Fitting a helical minibinder to a DUF3515 protein

A binder faces a mixed chemical problem when its site offers acidic side chains, exposed backbone and hydrophobic patches close together. It must cover the oily groups without stranding the polar ones away from water or a hydrogen-bonding partner. Such a site, on a DUF3515 domain-containing protein from Nocardioides, was the target of a 93-residue helical minibinder. All structures and outcomes described here were computed, and no affinity was measured.

Target sequence: MSLWTRGVVVLLLLVHAGCSSSPELPPISEDQADACADLVAALPDRVDGEELSDDTDRSASWGGIELTCGTEMPASYDEFASCTEVGGVGWFLPPSDLLAPDSDILVTALTHSPRVSVLIPAVHRGTDVVLTELSPVVRDTLAERAPCL

Starting binder sequence: GPLSPGERERERREKIRRLRAKAREVFQLFRRDLVERGGARTFEFDARVFADQFERMVHLARGLDPRLYREVLAIKQEAMRLLRPAQRRRRRQ

This is the structural model for those sequences.
Amino acid sequence: MSLWTRGVVVLLLLVHAGCSSSPELPPISEDQADACADLVAALPDRVDGEELSDDTDRSASWGGIELTCGTEMPASYDEFASCTEVGGVGWFLPPSDLLAPDSDILVTALTHSPRVSVLIPAVHRGTDVVLTELSPVVRDTLAERAPCL
Amino acid sequence: GPLSPGERERERREKIRRLRAKAREVFQLFRRDLVERGGARTFEFDARVFADQFERMVHLARGLDPRLYREVLAIKQEAMRLLRPAQRRRRRQ
Repeated sequence: MSLWTRGVVVLLLLVHAGCSSSPELPPISEDQADACADLVAALPDRVDGEELSDDTDRSASWGGIELTCGTEMPASYDEFASCTEVGGVGWFLPPSDLLAPDSDILVTALTHSPRVSVLIPAVHRGTDVVLTELSPVVRDTLAERAPCL
Repeated sequence: GPLSPGERERERREKIRRLRAKAREVFQLFRRDLVERGGARTFEFDARVFADQFERMVHLARGLDPRLYREVLAIKQEAMRLLRPAQRRRRRQ
């Protein structure tokens, strides 16, 4: 009997439907998982005026601002990517993500490990405040792997 | 192992083509953002990110090829030129 397949896609696929409840994160080592947990535990209760609303061992959310630890390099990253330094952390901001006034932007720390990505809603863009407030925690809890090139 | 001389030259030429294409793409993104949001408060950080990106591409082009370097530098200079007169263009309309 197929575990998941037999045309009853919608009603009784409890495990398959349930398995899509969160974004997939790459597996990380136990040492990296410990570093992510230490990072999340040190995150501020408020970012750019938004209160912490949810967190896990690898993520935190403040009114739509979402930090995730141990992320893959974004598909938009290439060998020509710039590195914008804020608060001792070098961030990659994809130019293509800058273009819609109502869009979130995904920014990724290039200089520390495990890799941290922050989704910043449009209402919180236009300054470096989110990155200014988050960078000290990233800098102080995660190991530096390389400076901005 | 190490690349042959022909393979190194082919990879260099391909990298030149990719960087040229990237610089043109980033310029088009910058132009669109400037037109749509150049007067908005949120454009100030965008402008800083674009400036960092142009500087990076100029730096990389300088290490690859003198002709590419001049082309990418001209692209950066045009982008910076467009930032300065945005205020004047509003007055013309």

In the starting model, the binder's first helix ran from the target's D78, E79 and F80 to its P95, S96 and L99. A loop passed the target's P101 and G126, and the second helix lay across its S82, T84, L93 and L98. Each variant was made from, and compared with, the best design up to that point, called the baseline. Mutations always refer to the binder.

The first variant was P5G/R37M. P5, early in the first helix, had no lasting contact with the target, while R37, in the loop, rested on the target's P101. With the pair introduced, predicted affinity held steady. Neither new residue kept in touch with the target, so the arginine's contact seemed dispensable. The starting design remained the baseline.

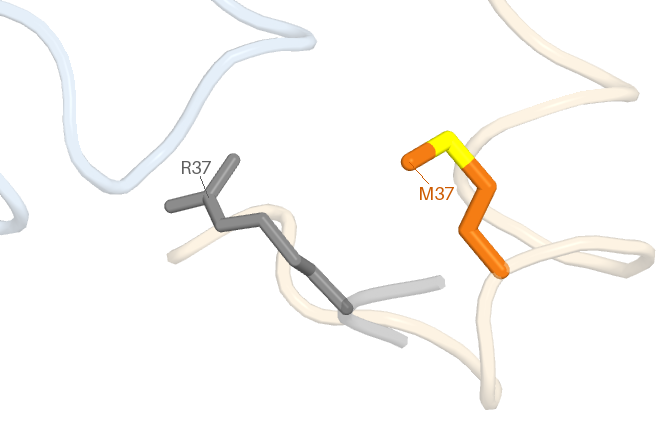
R37M, with the old binder laid onto the new pose and no target residue near enough to draw; close-ups show old side chains in gray, new ones in orange and target residues in blue. Only one of the repeated predictions is pictured each time, with dashes for its possible hydrogen bonds; the text counts only contacts that most of the models share.

D52L/Q53M changed neighbors in the second helix. D52 hydrogen-bonded to the target's T84, and Q53 to the backbone of its F80 and S82, while also lying against S82 and P95. Honestly, the mutant looked like a large step backward in the predictions. L52 still touched T84, and M53 touched S82 and P95, but the hydrogen bonds were gone. Covering polar groups without giving them partners is costly and probably explained the loss, though the two mutations could not be judged separately.

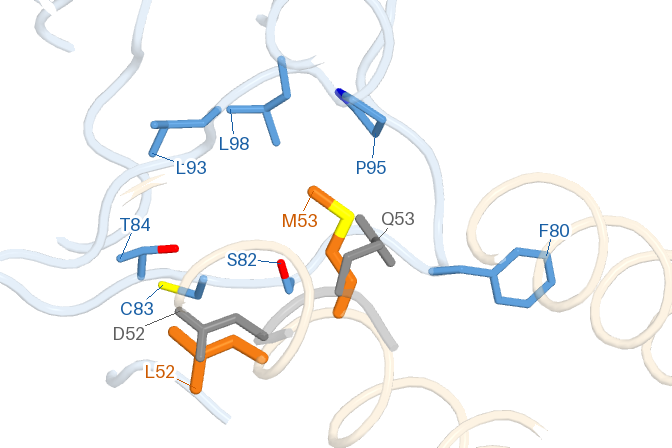
D52L/Q53M among the target's F80, S82, T84 and P95.

K15T shortened a first-helix lysine that formed a salt bridge with the target's E79 and leaned on its F80. This variant was predicted to bind about as well as the baseline and was not kept. Threonine retained the F80 contact and gave up the salt bridge, which may have been worth little because water competes well for exposed charges.

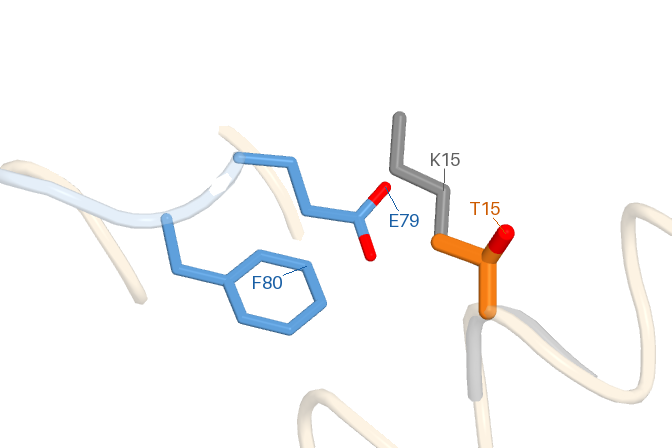
K15T beside the target's E79 and F80.

L29F enlarged a first-helix residue that touched the target's P95, S96 and L99. With the ring in place, modelled affinity stayed level, and the baseline stood. F29 met only L99, so the extra bulk apparently covered no more useful surface.

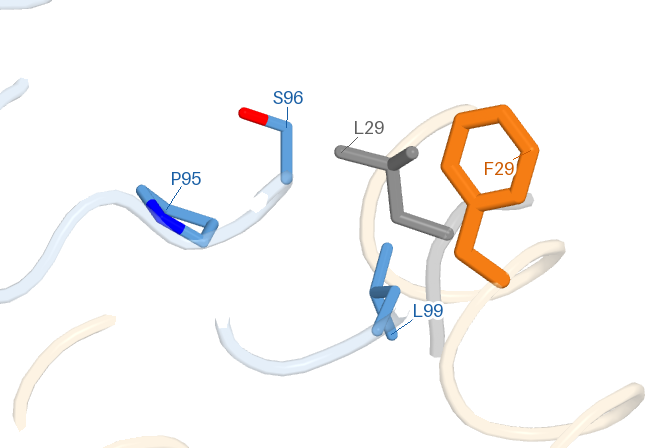
L29F with the target's P95, S96 and L99.

R37M/R89A replaced the loop arginine on the target's P101, along with a third-helix arginine that had no lasting target contact. The mutant looked like an improvement in predicted binding and became the baseline. Neither M37 nor A89 held a contact, so the interface offered no explanation. R37M had given no gain alongside P5G, but neither mutation was tried alone, and the credit stayed with the pair.

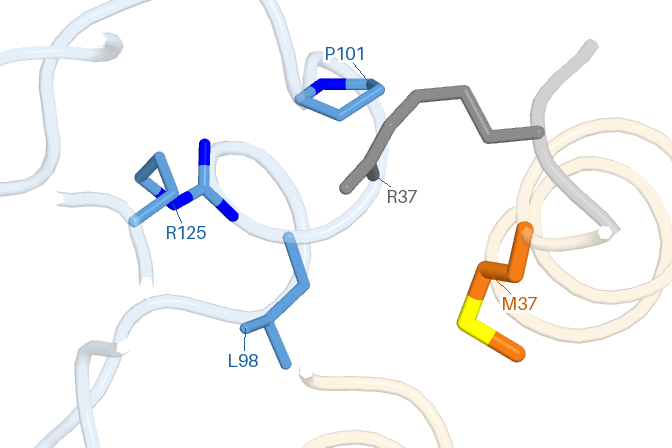
R37M with the target's L98, P101 and R125.

R18F/L19Y put aromatic rings at two first-helix positions that lay against the target's F80, with R18 also forming a salt bridge to its E79. The variant was expected to bind far less avidly than the baseline and was dropped. F18 only grazed the target's D78, while Y19 touched F80 and hydrogen-bonded to E79. Despite new contacts elsewhere, the binder's Q53 lost its hydrogen bonds to the target's S82. The rings may have disturbed the seating of the helices around F80.

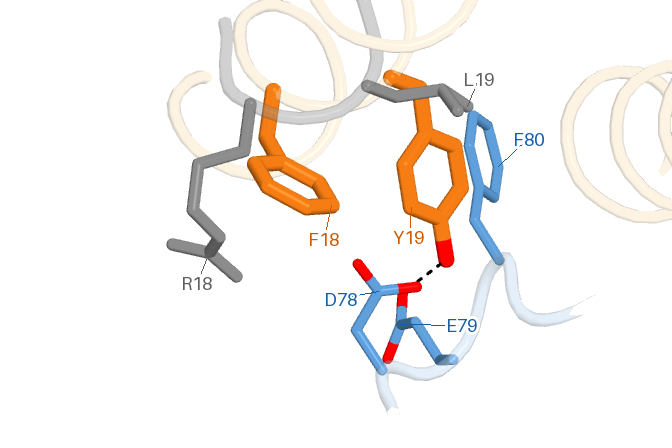
R18F/L19Y near the target's D78, E79 and F80.

K15L/L19F altered the lysine that touched the target's E79 and F80 and the leucine that also rested on F80. With these mutations, computed affinity fell steeply. L15 lost touch with the target, while F19 stayed on F80. Since K15T had shown the salt bridge to be expendable, suspicion fell on a ring too bulky for position 19, although the loss of all contact at position 15 could have contributed.

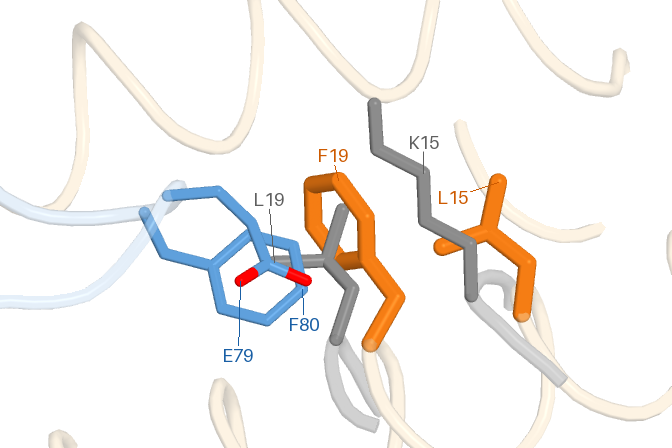
K15L/L19F beside the target's E79 and F80.

F45R replaced a second-helix ring that lay against the target's T84, V86, L93, T127 and D128. In the models, this mutant was a step backward. R45 kept only L93 from that group and hydrogen-bonded to the backbone of the target's R125, bringing like charges close together. Lost packing and repulsion were the likely costs, and a salt bridge gained between the binder's R48 and the target's D128 did not make up for them.

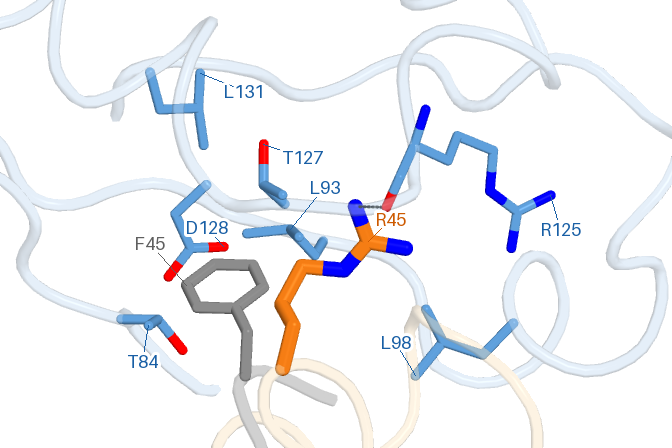
F45R among the target's T84, L93, R125, T127 and D128.

R18E reversed the charge of the arginine that paired with the target's E79 and lay on its F80. The variant was predicted to bind less avidly than the baseline. E18 still touched F80, but the salt bridge vanished, and the binder's Q53 again let go of its hydrogen bonds to the target's S82. An acid was probably a poor neighbor for this already acidic loop.

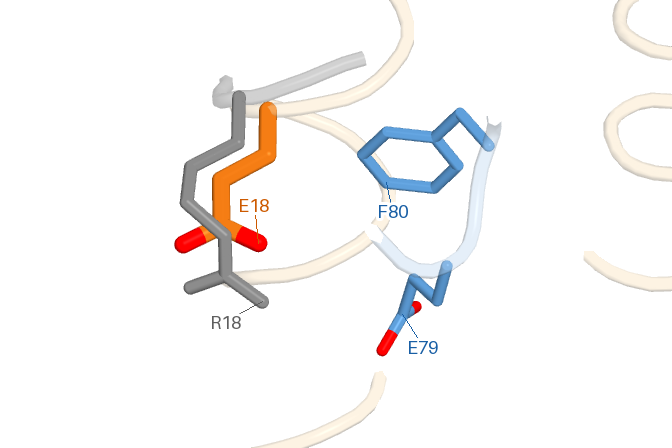
R18E beside the target's E79 and F80.

L29K/T42I changed the leucine on the target's P95, S96 and L99 and a loop threonine on its G126. With both introduced, predicted affinity held steady, and the baseline was unchanged. The binder shifted its pose, with K29 hydrogen-bonding to the backbone of S96 and I42 reaching L99. The binder's V26, F30 and F43 gained hydrophobic contacts, while its D52 lost the hydrogen bond to the target's T84, among other losses. The exchange seemed roughly even.

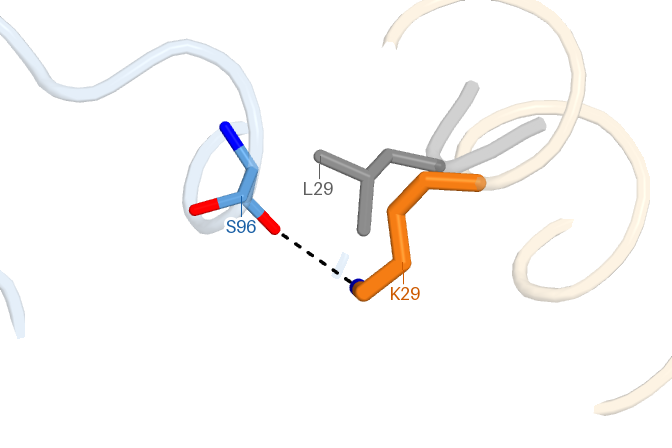
L29K near the target's S96, with the old binder laid onto the new pose.

E36L removed an acid from the end of the first helix, where it only brushed the target's L99. Honestly, the predictions made this mutant look like a wash, and it was set aside. L36 skimmed L99 and P101, probably too lightly for its hydrophobic surface to count.

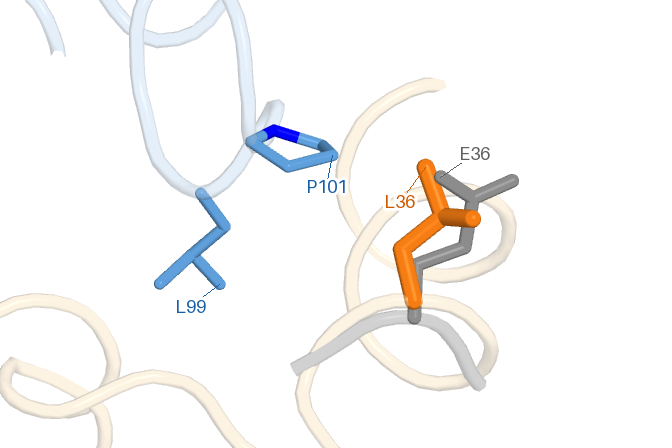
E36L near the target's L99 and P101.

R41K/Q53H changed a loop arginine that formed a salt bridge with the target's D48, together with the glutamine hydrogen-bonded to the backbone of the target's F80 and to both backbone and side chain of its S82. The variant was expected to bind less avidly than the baseline. K41 left D48 for the target's G126 and the backbone of its R125. H53 kept the bond to F80 but merely rested against S82 and P95. A rigid ring may have been unable to reproduce the bonding of glutamine's amide, though the lost salt bridge could also have mattered.

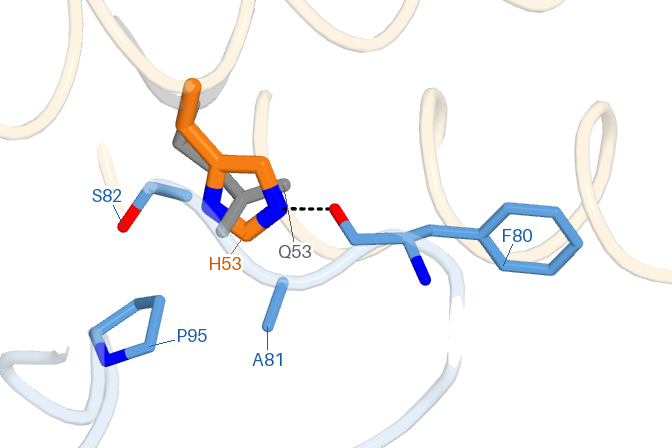
Q53H with the target's F80, A81, S82 and P95.

L29R/T42R placed arginines at the leucine on the target's P95, S96 and L99 and the threonine on its G126. With these introduced, modelled affinity fell. R29 touched only S96. R42 hydrogen-bonded to the backbone of the target's L98 and lay against its P101 and positively charged R125, while the binder's Q53 lost its hydrogen bonds to the target's S82. Because a positive charge at position 29 had been tolerated in L29K/T42I, repulsion from R125 was a plausible cause, though not an isolated one.

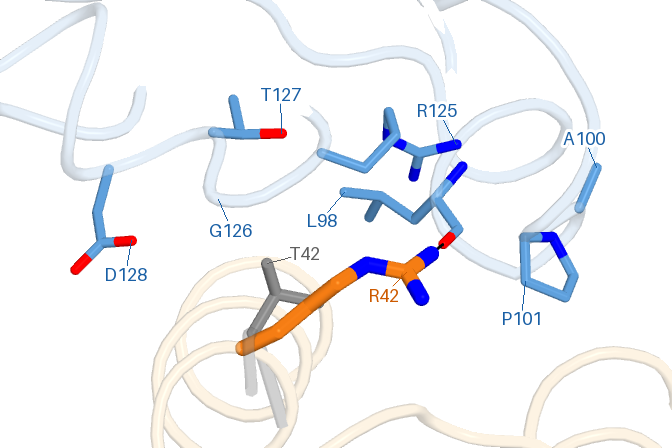
T42R among the target's L98, P101, R125 and G126.

L19I changed only the branching of a side chain resting on the target's F80. The mutant looked like a step backward in predicted binding. I19 still touched F80, but the binder's K15 came away from the target's E79 and F80, and its R56 moved onto them. The position appeared sensitive to shape, although these contacts did not fully explain why.

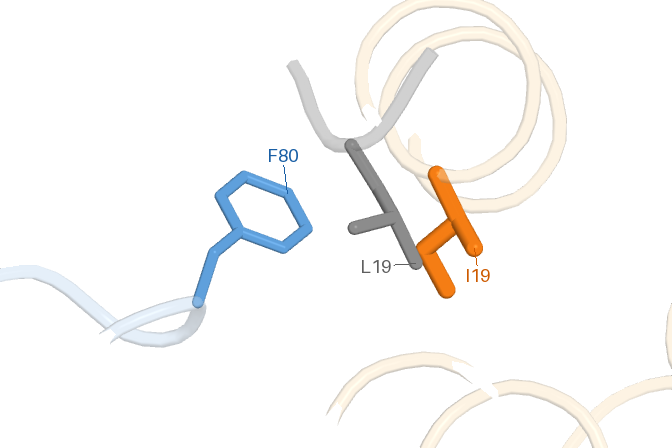
L19I against the target's F80.

K15R/L19V changed the lysine on the target's E79 and F80 and the leucine on F80. The variant was predicted to bind about as well as the baseline and was not adopted. R15 made no lasting contact, V19 stayed on F80, and the binder's R56 again reached E79 and F80. Valine branches like isoleucine, so branching alone could not account for the L19I result. Its smaller size may have been easier to fit, or R15 may have compensated indirectly.

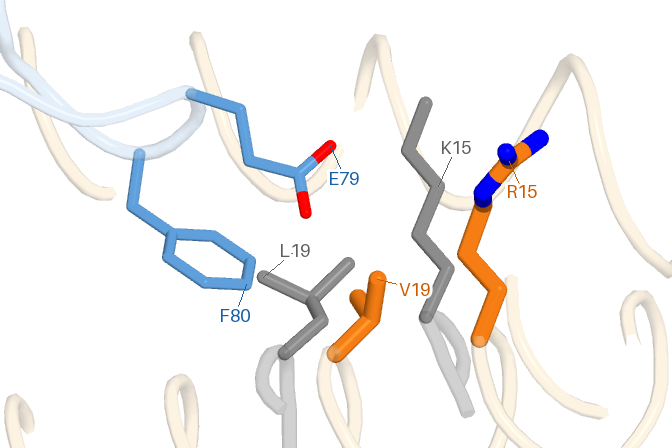
K15R/L19V beside the target's E79 and F80.

R18K swapped one basic residue for another where arginine paired with the target's E79 and touched its F80. With lysine introduced, computed affinity held steady, and arginine was retained. K18 kept the F80 contact without the salt bridge. Set beside R18E, this suggested that avoiding a negative charge mattered more than forming that particular ion pair.

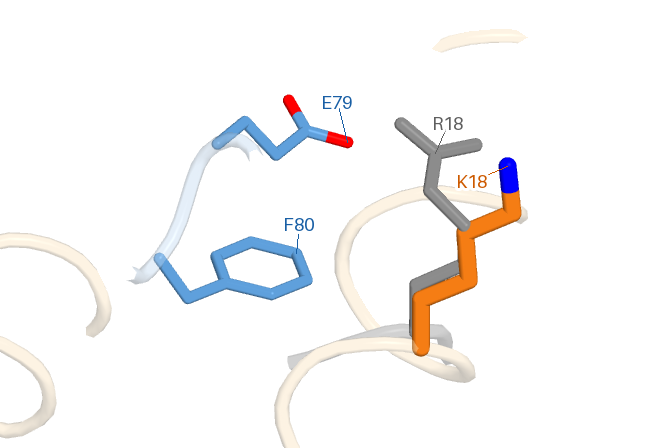
R18K beside the target's E79 and F80.

D33F replaced a first-helix aspartate that lay against the target's L99. The mutant looked like an improvement in the predictions and became the baseline. F33 rested on the same leucine, and the binder's M37 now settled on the target's P101. A carboxylate gives up water for little return against a hydrocarbon side chain, so a nonpolar ring was probably the better chemical match.

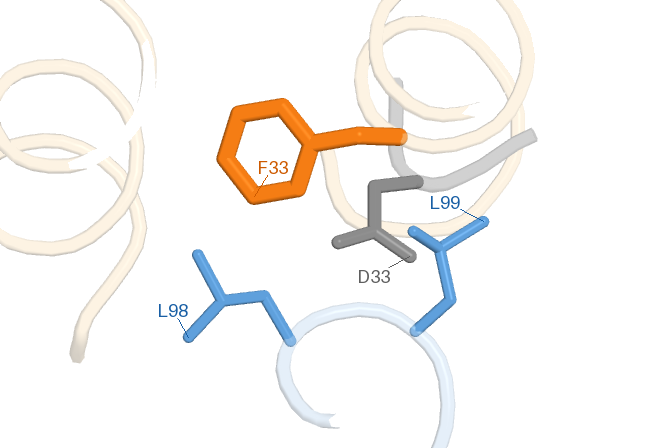
D33F beside the target's L98 and L99.

The best design overall carried D33F/R37M/R89A. It was predicted to bind better than the starting design, and its interface was modelled with confidence.

Final binder sequence: GPLSPGERERERREKIRRLRAKAREVFQLFRRFLVEMGGARTFEFDARVFADQFERMVHLARGLDPRLYREVLAIKQEAMRLLRPAQRARRRQ

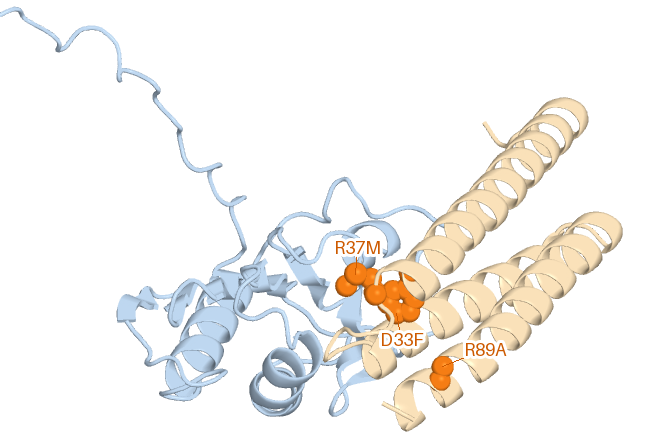
The final complex, with the target in pale blue, the binder in pale orange and the side chains that differ from the start as orange spheres.

For this target, the predictions favored hydrophobic side chains over its nonpolar patches: the binder's F45 on V86 and L93, its F33 on L99, and a modestly sized aliphatic residue such as L19 on F80. The binder's V49 and F50 also covered the target's L98, though they were never varied. At the target's polar stretch around S82, the predictions favored glutamine at binder position 53, since every variant that lost its hydrogen bonding to S82 fared worse. D52 bonded to the target's T84 next door, but its own contribution was less certain.

The models were more forgiving at binder positions 15, 29 and 36, and individual salt bridges to the target's E79 could be spared. They disfavored an acid at position 18, isoleucine at 19 and arginine at 45. On the weaker evidence of paired mutations, they also argued against aromatic rings at 19, oily replacements at 52 and 53, and an arginine at 42 crowding the target's R125.